# Side-chain swaps in a nanobody against a KOW domain-containing protein

The target is a KOW domain-containing protein from Chitinophagaceae.

Target sequence: MKYEIGDKIIVLHSKEEGRVIDIINDQMVMIEVRGVRFPAYMDQIDFPYFTMFSQAPKPVPKKVIYR

Starting nanobody: QVQLQESGGGLVQAGGSLTLSCAVSGLTFSTYDMGWFRQAPGKEREFVAAIFSVGDYPYYTDSVKGRFTISRDNAKNTVFLQMNSLKPEDTAVYYCAASRTRDLLRFLRGRGVDYWGQGTQVTVSS

A model of the two together, with the target as the first chain:
Amino acid sequence: MKYEIGDKIIVLHSKEEGRVIDIINDQMVMIEVRGVRFPAYMDQIDFPYFTMFSQAPKPVPKKVIYR
Amino acid sequence: QVQLQESGGGLVQAGGSLTLSCAVSGLTFSTYDMGWFRQAPGKEREFVAAIFSVGDYPYYTDSVKGRFTISRDNAKNTVFLQMNSLKPEDTAVYYCAASRTRDLLRFLRGRGVDYWGQGTQVTVSS
Repeated sequence: MKYEIGDKIIVLHSKEEGRVIDIINDQMVMIEVRGVRFPAYMDQIDFPYFTMFSQAPKPVPKKVIYR
Repeated sequence: QVQLQESGGGLVQAGGSLTLSCAVSGLTFSTYDMGWFRQAPGKEREFVAAIFSVGDYPYYTDSVKGRFTISRDNAKNTVFLQMNSLKPEDTAVYYCAASRTRDLLRFLRGRGVDYWGQGTQVTVSS
């Protein structure tokens, strides 16, 4: 299962950011974008990349993460 | 050569029930997301219900949840809308829609629809 409830996502067609609200089935999730909830196919969304001039997301260092 | 033919509309008293059908030909039905939209006089066409090709997952606008049930029969190339507990505000022309774009946000907004039916009138009297 690629996505989990709470995951941040981007809608590929519109580039709008949202998050996963629920898992519908093997190919679909319920997402929320700007307060609107609707189903989406998993192949039409992706994880957002946080970039400033094409910088890859930084890994989270284990030594600095506390519970 | 693609045809979407709605049927089952008519006049019914409030609280009554109707079943709409949409017979589809000229396409590979099982790969299409199917939906129902409606347009009341003087209003814009609005989404009612969809049934997606993956898992036959149904999705409804809030005003019809619990009263309407969408289903599909891929062997008969037909989508159905069972309408129960009908209200005068359900009065509209109901349109069948088919899309294979997989852009569900656009589809639910009545955009990215590949094929529309001609519509069937549903009139709910009080």

All structures and binding effects described here are predicted by computation, and none is measured.

## L104Y

Binder L104, in CDR3, rests against target P39, A40 and Y41. With tyrosine in its place, predicted affinity decreases, so the starting sequence remains the working design. The variant cannot be placed reliably on the target, possibly because an aromatic ring needs more room than this site offers.

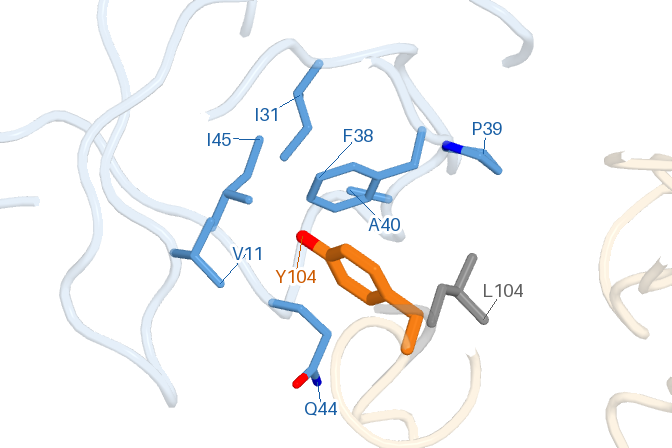
L104Y near target F38, P39 and A40, with the old side chain in gray, the new one in orange and target residues in blue. Throughout, dashed lines are the polar contacts of just the one model drawn; some don't hold up in repeat predictions, and the text doesn't count them.

## Y57R

In CDR2, binder Y57 lies against target I24, and this swap replaces its ring with a flexible, charged arginine. The variant ranks lower and is set aside. Its binding geometry is uncertain, but arginine is plausibly a poor partner for the nonpolar isoleucine.

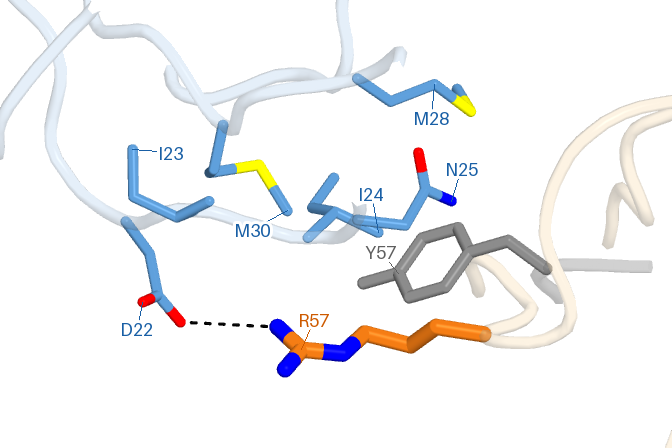
Y57R beside target D22, I24, M28 and M30.

## L105V

Binder L105, a CDR3 residue touching target F38, is shortened to valine. Predicted binding is unchanged, and the working design keeps leucine. Valine still meets target F38 and also reaches target V11, which suggests that either aliphatic side chain can cover this patch.

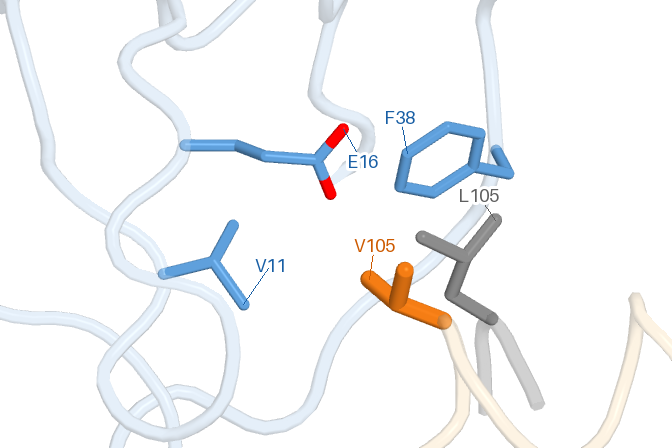
L105V with target V11, E16 and F38.

## Y57I

Isoleucine replaces binder Y57, offering target I24 a branched hydrocarbon instead of a ring. Computed binding goes down, and tyrosine stays. No dependable arrangement of the complex emerges. Since arginine also fares poorly here, the position may depend on tyrosine's broad, flat shape more than on hydrophobicity alone.

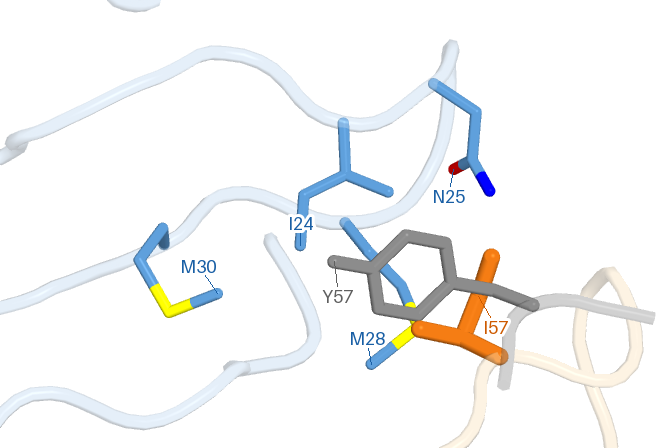
Y57I near target I24, N25, M28 and M30.

## Y57W + R102H

Binder Y57, next to target I24, grows to tryptophan. Histidine also replaces CDR3 residue R102, which lies against target Y41 and Q44 and forms a salt bridge with target D43. The pair ranks far worse and is dropped. The complex has no trustworthy geometry, and an oversized ring, a lost charge pair or both could be responsible.

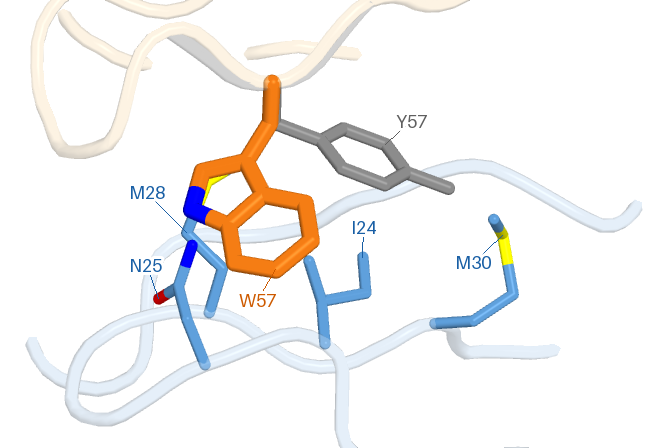
Y57W near target I24, M28 and M30, with the variant laid onto the earlier design's pose.

## L104V

Binder L104, in contact with target P39, A40 and Y41, is trimmed to valine. Predicted affinity increases, and this variant becomes the working design. Valine keeps target P39 and Y41 but gives up A40. Elsewhere, binder F52 gains contact with target Y41, binder Y57 with target P39, and binder L108 with target F38. A compact residue may let the surrounding loops settle closer, which would also fit the poorer result with tyrosine.

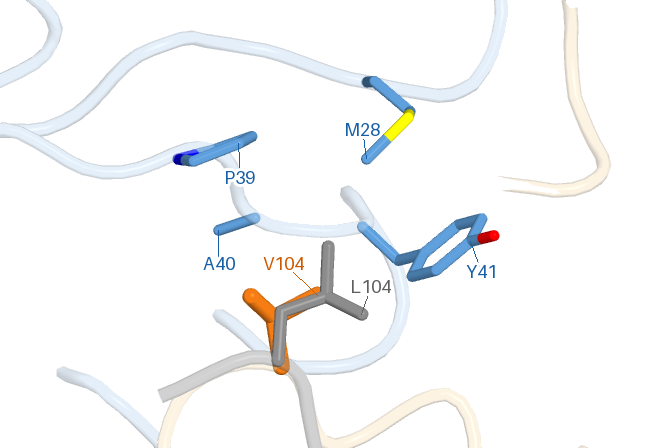
L104V with target M28, P39, A40 and Y41.

## V104L + L108W

Binder V104, on target P39 and Y41, reverts to leucine, while CDR3 residue L108, on target F38, becomes tryptophan. Predicted binding is sharply reduced, and neither swap is kept. Leucine regains target A40 and tryptophan spans target F38 and P39, but binder F52 loses target Y41. The reversion undoes an earlier gain, and the large indole may add crowding. Touching more of the target need not mean a better fit.

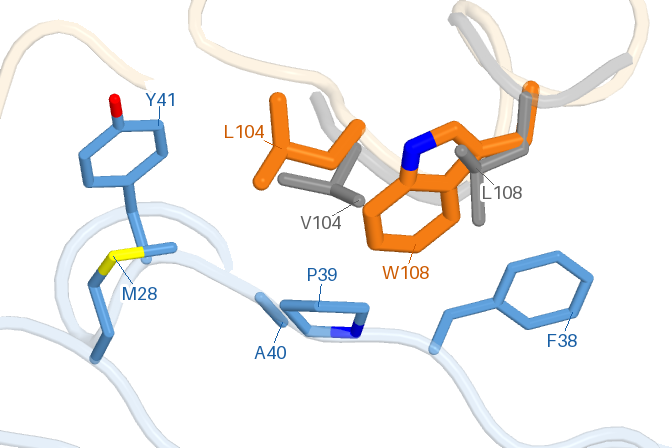
V104L + L108W near target F38, P39, A40 and Y41, with the old binder laid onto the new pose.

## T101S

Binder T101 in CDR3 only grazes target Q44, and serine removes its methyl group. The ranking holds about level, so threonine stays. Serine makes no lasting contact with the target, while binder V54 picks up target M28. The methyl group appears to contribute little.

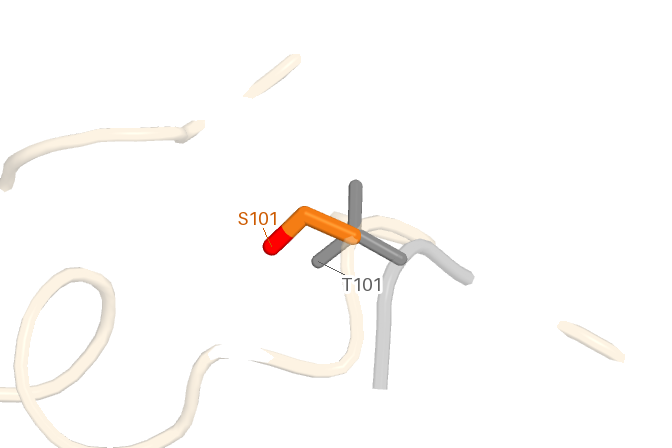
T101S, with no target residue close enough to be drawn.

## F52V + R102K

Valine replaces CDR2 residue F52, whose ring meets target M28, P39 and Y41. Lysine replaces binder R102, the partner of target Y41, D43 and Q44. Computed binding goes down steeply, and the working design stands. No reliable placement is found. Valine offers less nonpolar surface, and lysine keeps the charge without arginine's flat, hydrogen-bonding head, so either swap could account for the loss.

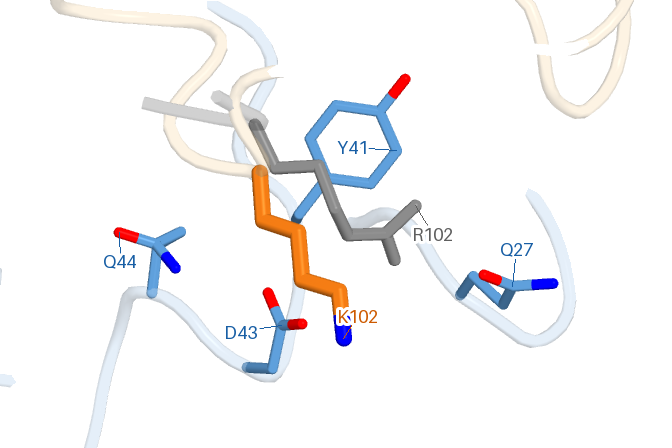
R102K near target Y41, D43 and Q44, with the variant laid onto the earlier design's pose.

## D33E

In CDR1, binder D33 touches target Y41 and hydrogen-bonds to it. Lengthening it to glutamate leaves predicted affinity about the same, and aspartate is retained. Glutamate preserves both interactions, although binder F52 loses touch with target Y41. The carboxylate seems able to reach its partner from either chain length.

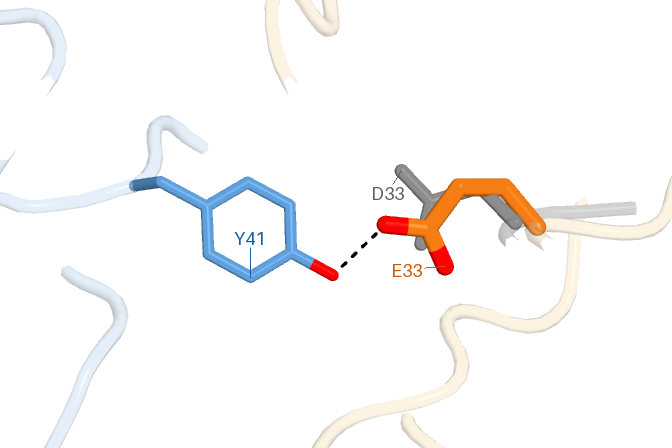
D33E beside target Y41.

## R102W + L108V

Tryptophan takes the place of binder R102, which pairs with target D43 and touches target Y41 and Q44. Binder L108, against target F38, shrinks to valine. This variant ranks far lower and is discarded. How it would sit on the target is unresolved. Tryptophan cannot form the salt bridge, a plausible cost, but the shorter residue at 108 may share the blame.

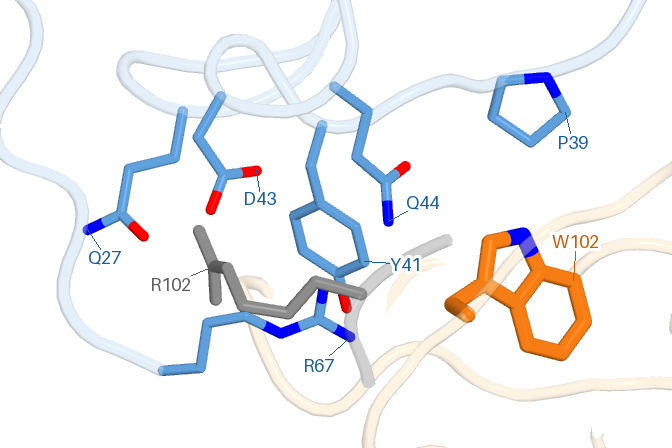
R102W with target Q27, Y41, D43 and Q44.

## F52M

Binder F52, lying across target M28, P39 and Y41, becomes methionine. Predicted affinity decreases greatly, so phenylalanine remains. The variant yields no convincing bound structure, but this single swap shows that the position matters in its own right. A rigid aromatic face probably fits the target's proline and methionine better than a flexible chain does, consistent with the earlier pair containing F52V.

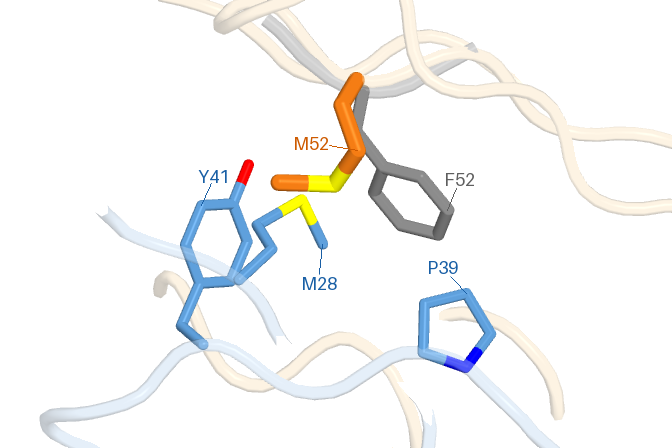
F52M near target M28, P39 and Y41, with the variant laid onto the earlier design's pose.

## S99T + G112A

Neither S99 nor G112, both in the binder's CDR3, holds a steady contact with the target, and each gains a methyl group here. Predicted binding is improved, and both swaps enter the working design. The new residues also stay out of regular contact, and binder L108 loses target F38, so the contacts do not explain the gain. One or both swaps might steady the loop.

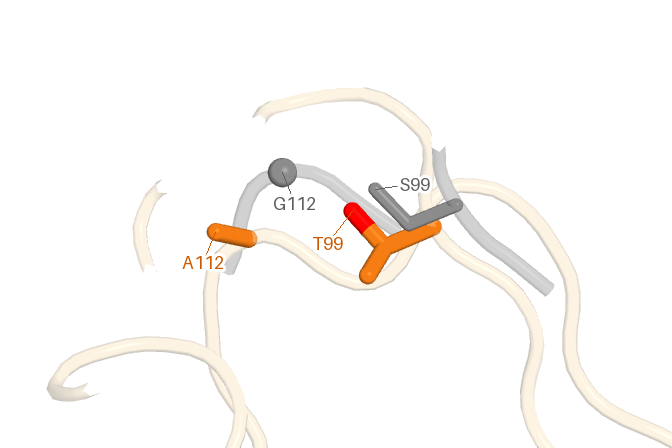
S99T + G112A, with no target residue near enough to be shown.

## T101S revisited

In the current working design, binder T101 brushes target H13, and it is again exchanged for serine. Computed binding shows no real change, and the swap is not adopted. Serine has no persistent target partner. Binder Y57 gains target M30, while binder Y59 trades target M30 for F38, apparently an even exchange.

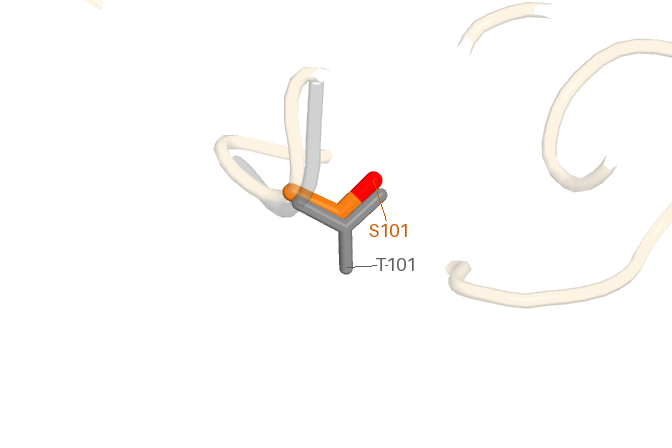
T101S, with no target residue within drawing distance.

## R102L + V104F

Leucine replaces binder R102, removing the charge from a residue that engages target Y41, D43 and Q44. Binder V104, now touching target F38, P39 and Y41, becomes phenylalanine. The variant ranks worse and is not carried forward.

The binder shifts on the target: its L102 meets target H13 and Q44, and its F104 meets target F38 and Y41. Binder T31 reaches target R67, binder Y57 gains target M28, and binder Y59 moves from target M30 to F38. These contacts may fail to offset the missing salt bridge, the added bulk at 104, or both.

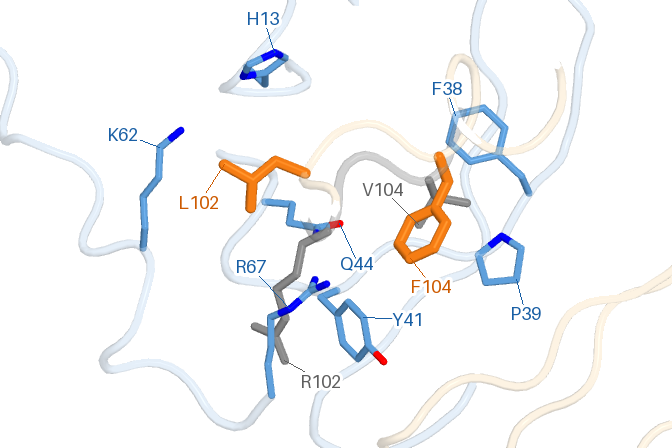
R102L + V104F near target H13, F38, Y41 and Q44, with the old binder laid onto the new pose.

## S53R

Binder S53 in CDR2 makes only glancing contact with target Y41. With the long, positively charged arginine there, the variant ranks higher and becomes the working design. Arginine likewise only skims target Y41, and binder F52 loses its contact with that residue. No new salt bridge appears, and the contacts leave the improvement unexplained.

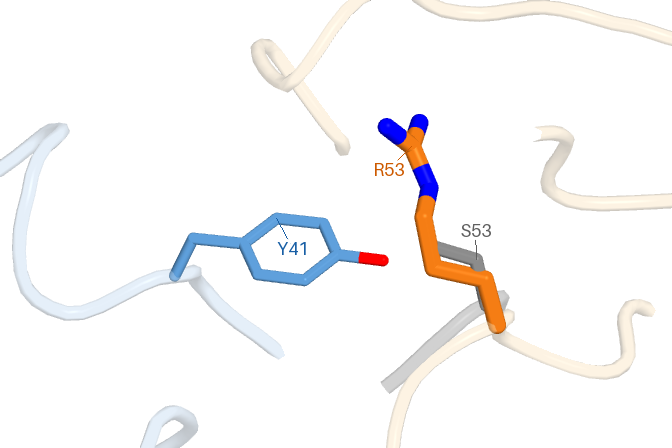
S53R beside target Y41.

## Y59T + R102H

Binder Y59 in CDR2 covers target M30, F38 and P39 and hydrogen-bonds to the backbone of target R37. It becomes threonine, while histidine replaces binder R102 at target Y41, D43 and Q44. Predicted binding is greatly reduced, and both swaps are rejected.

Threonine retains only target P39. Histidine still touches target Y41, D43 and Q44, but with a hydrogen bond to D43 in place of the salt bridge. Lost aromatic coverage, the missing backbone bond and weaker charge attraction could each contribute.

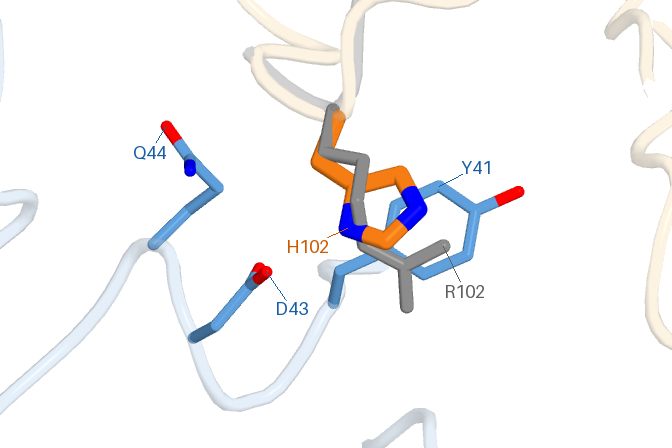
R102H near target Y41, D43 and Q44, with the old binder laid onto the new pose.

## The resulting design and what the predictions favor

The best design carries S53R + S99T + L104V + G112A. It ranks far better than the starting nanobody, and its interface is predicted with moderate confidence.

Final sequence: QVQLQESGGGLVQAGGSLTLSCAVSGLTFSTYDMGWFRQAPGKEREFVAAIFRVGDYPYYTDSVKGRFTISRDNAKNTVFLQMNSLKPEDTAVYYCAATRTRDVLRFLRGRAVDYWGQGTQVTVSS

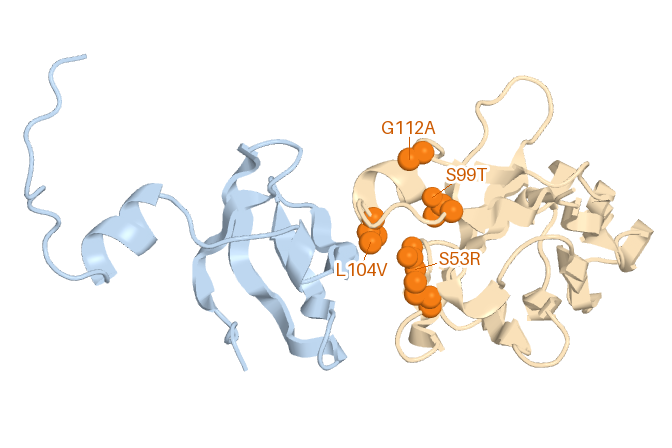
The whole final complex, with the target in pale blue, the binder in pale orange and the side chains that differ from the start as orange spheres.

The predictions favor a binder that covers the target's strand residues I24, M28, M30 and F38 to Y41 with aromatic and compact aliphatic side chains. CDR2 supplies the rings: binder F52 on target M28 and P39, binder Y57 on target I24 and P39, and binder Y59 on target M30, F38 and P39, with a hydrogen bond to the target's R37 backbone. Single swaps support keeping the rings at 52 and 57, whereas the evidence for 59 comes from a pair. Binder V54 touches target Q27, M28 and Y41 but is untested.

In CDR3, the predictions prefer a small valine at 104 against target P39 and Y41, and accept leucine or valine at 105 against target F38. On the polar side, either acidic residue at binder position 33 can hydrogen-bond to target Y41. Arginine is the favored choice at 102, opposite target D43: every variant lacking it ranks lower, although each also carries another swap. S53R and the pair S99T + G112A improve predicted binding without adding firm contacts.

The changes to avoid, on these predictions, are removing the CDR2 rings, enlarging binder position 104 and, less certainly, giving up arginine at 102 or placing tryptophan at 108.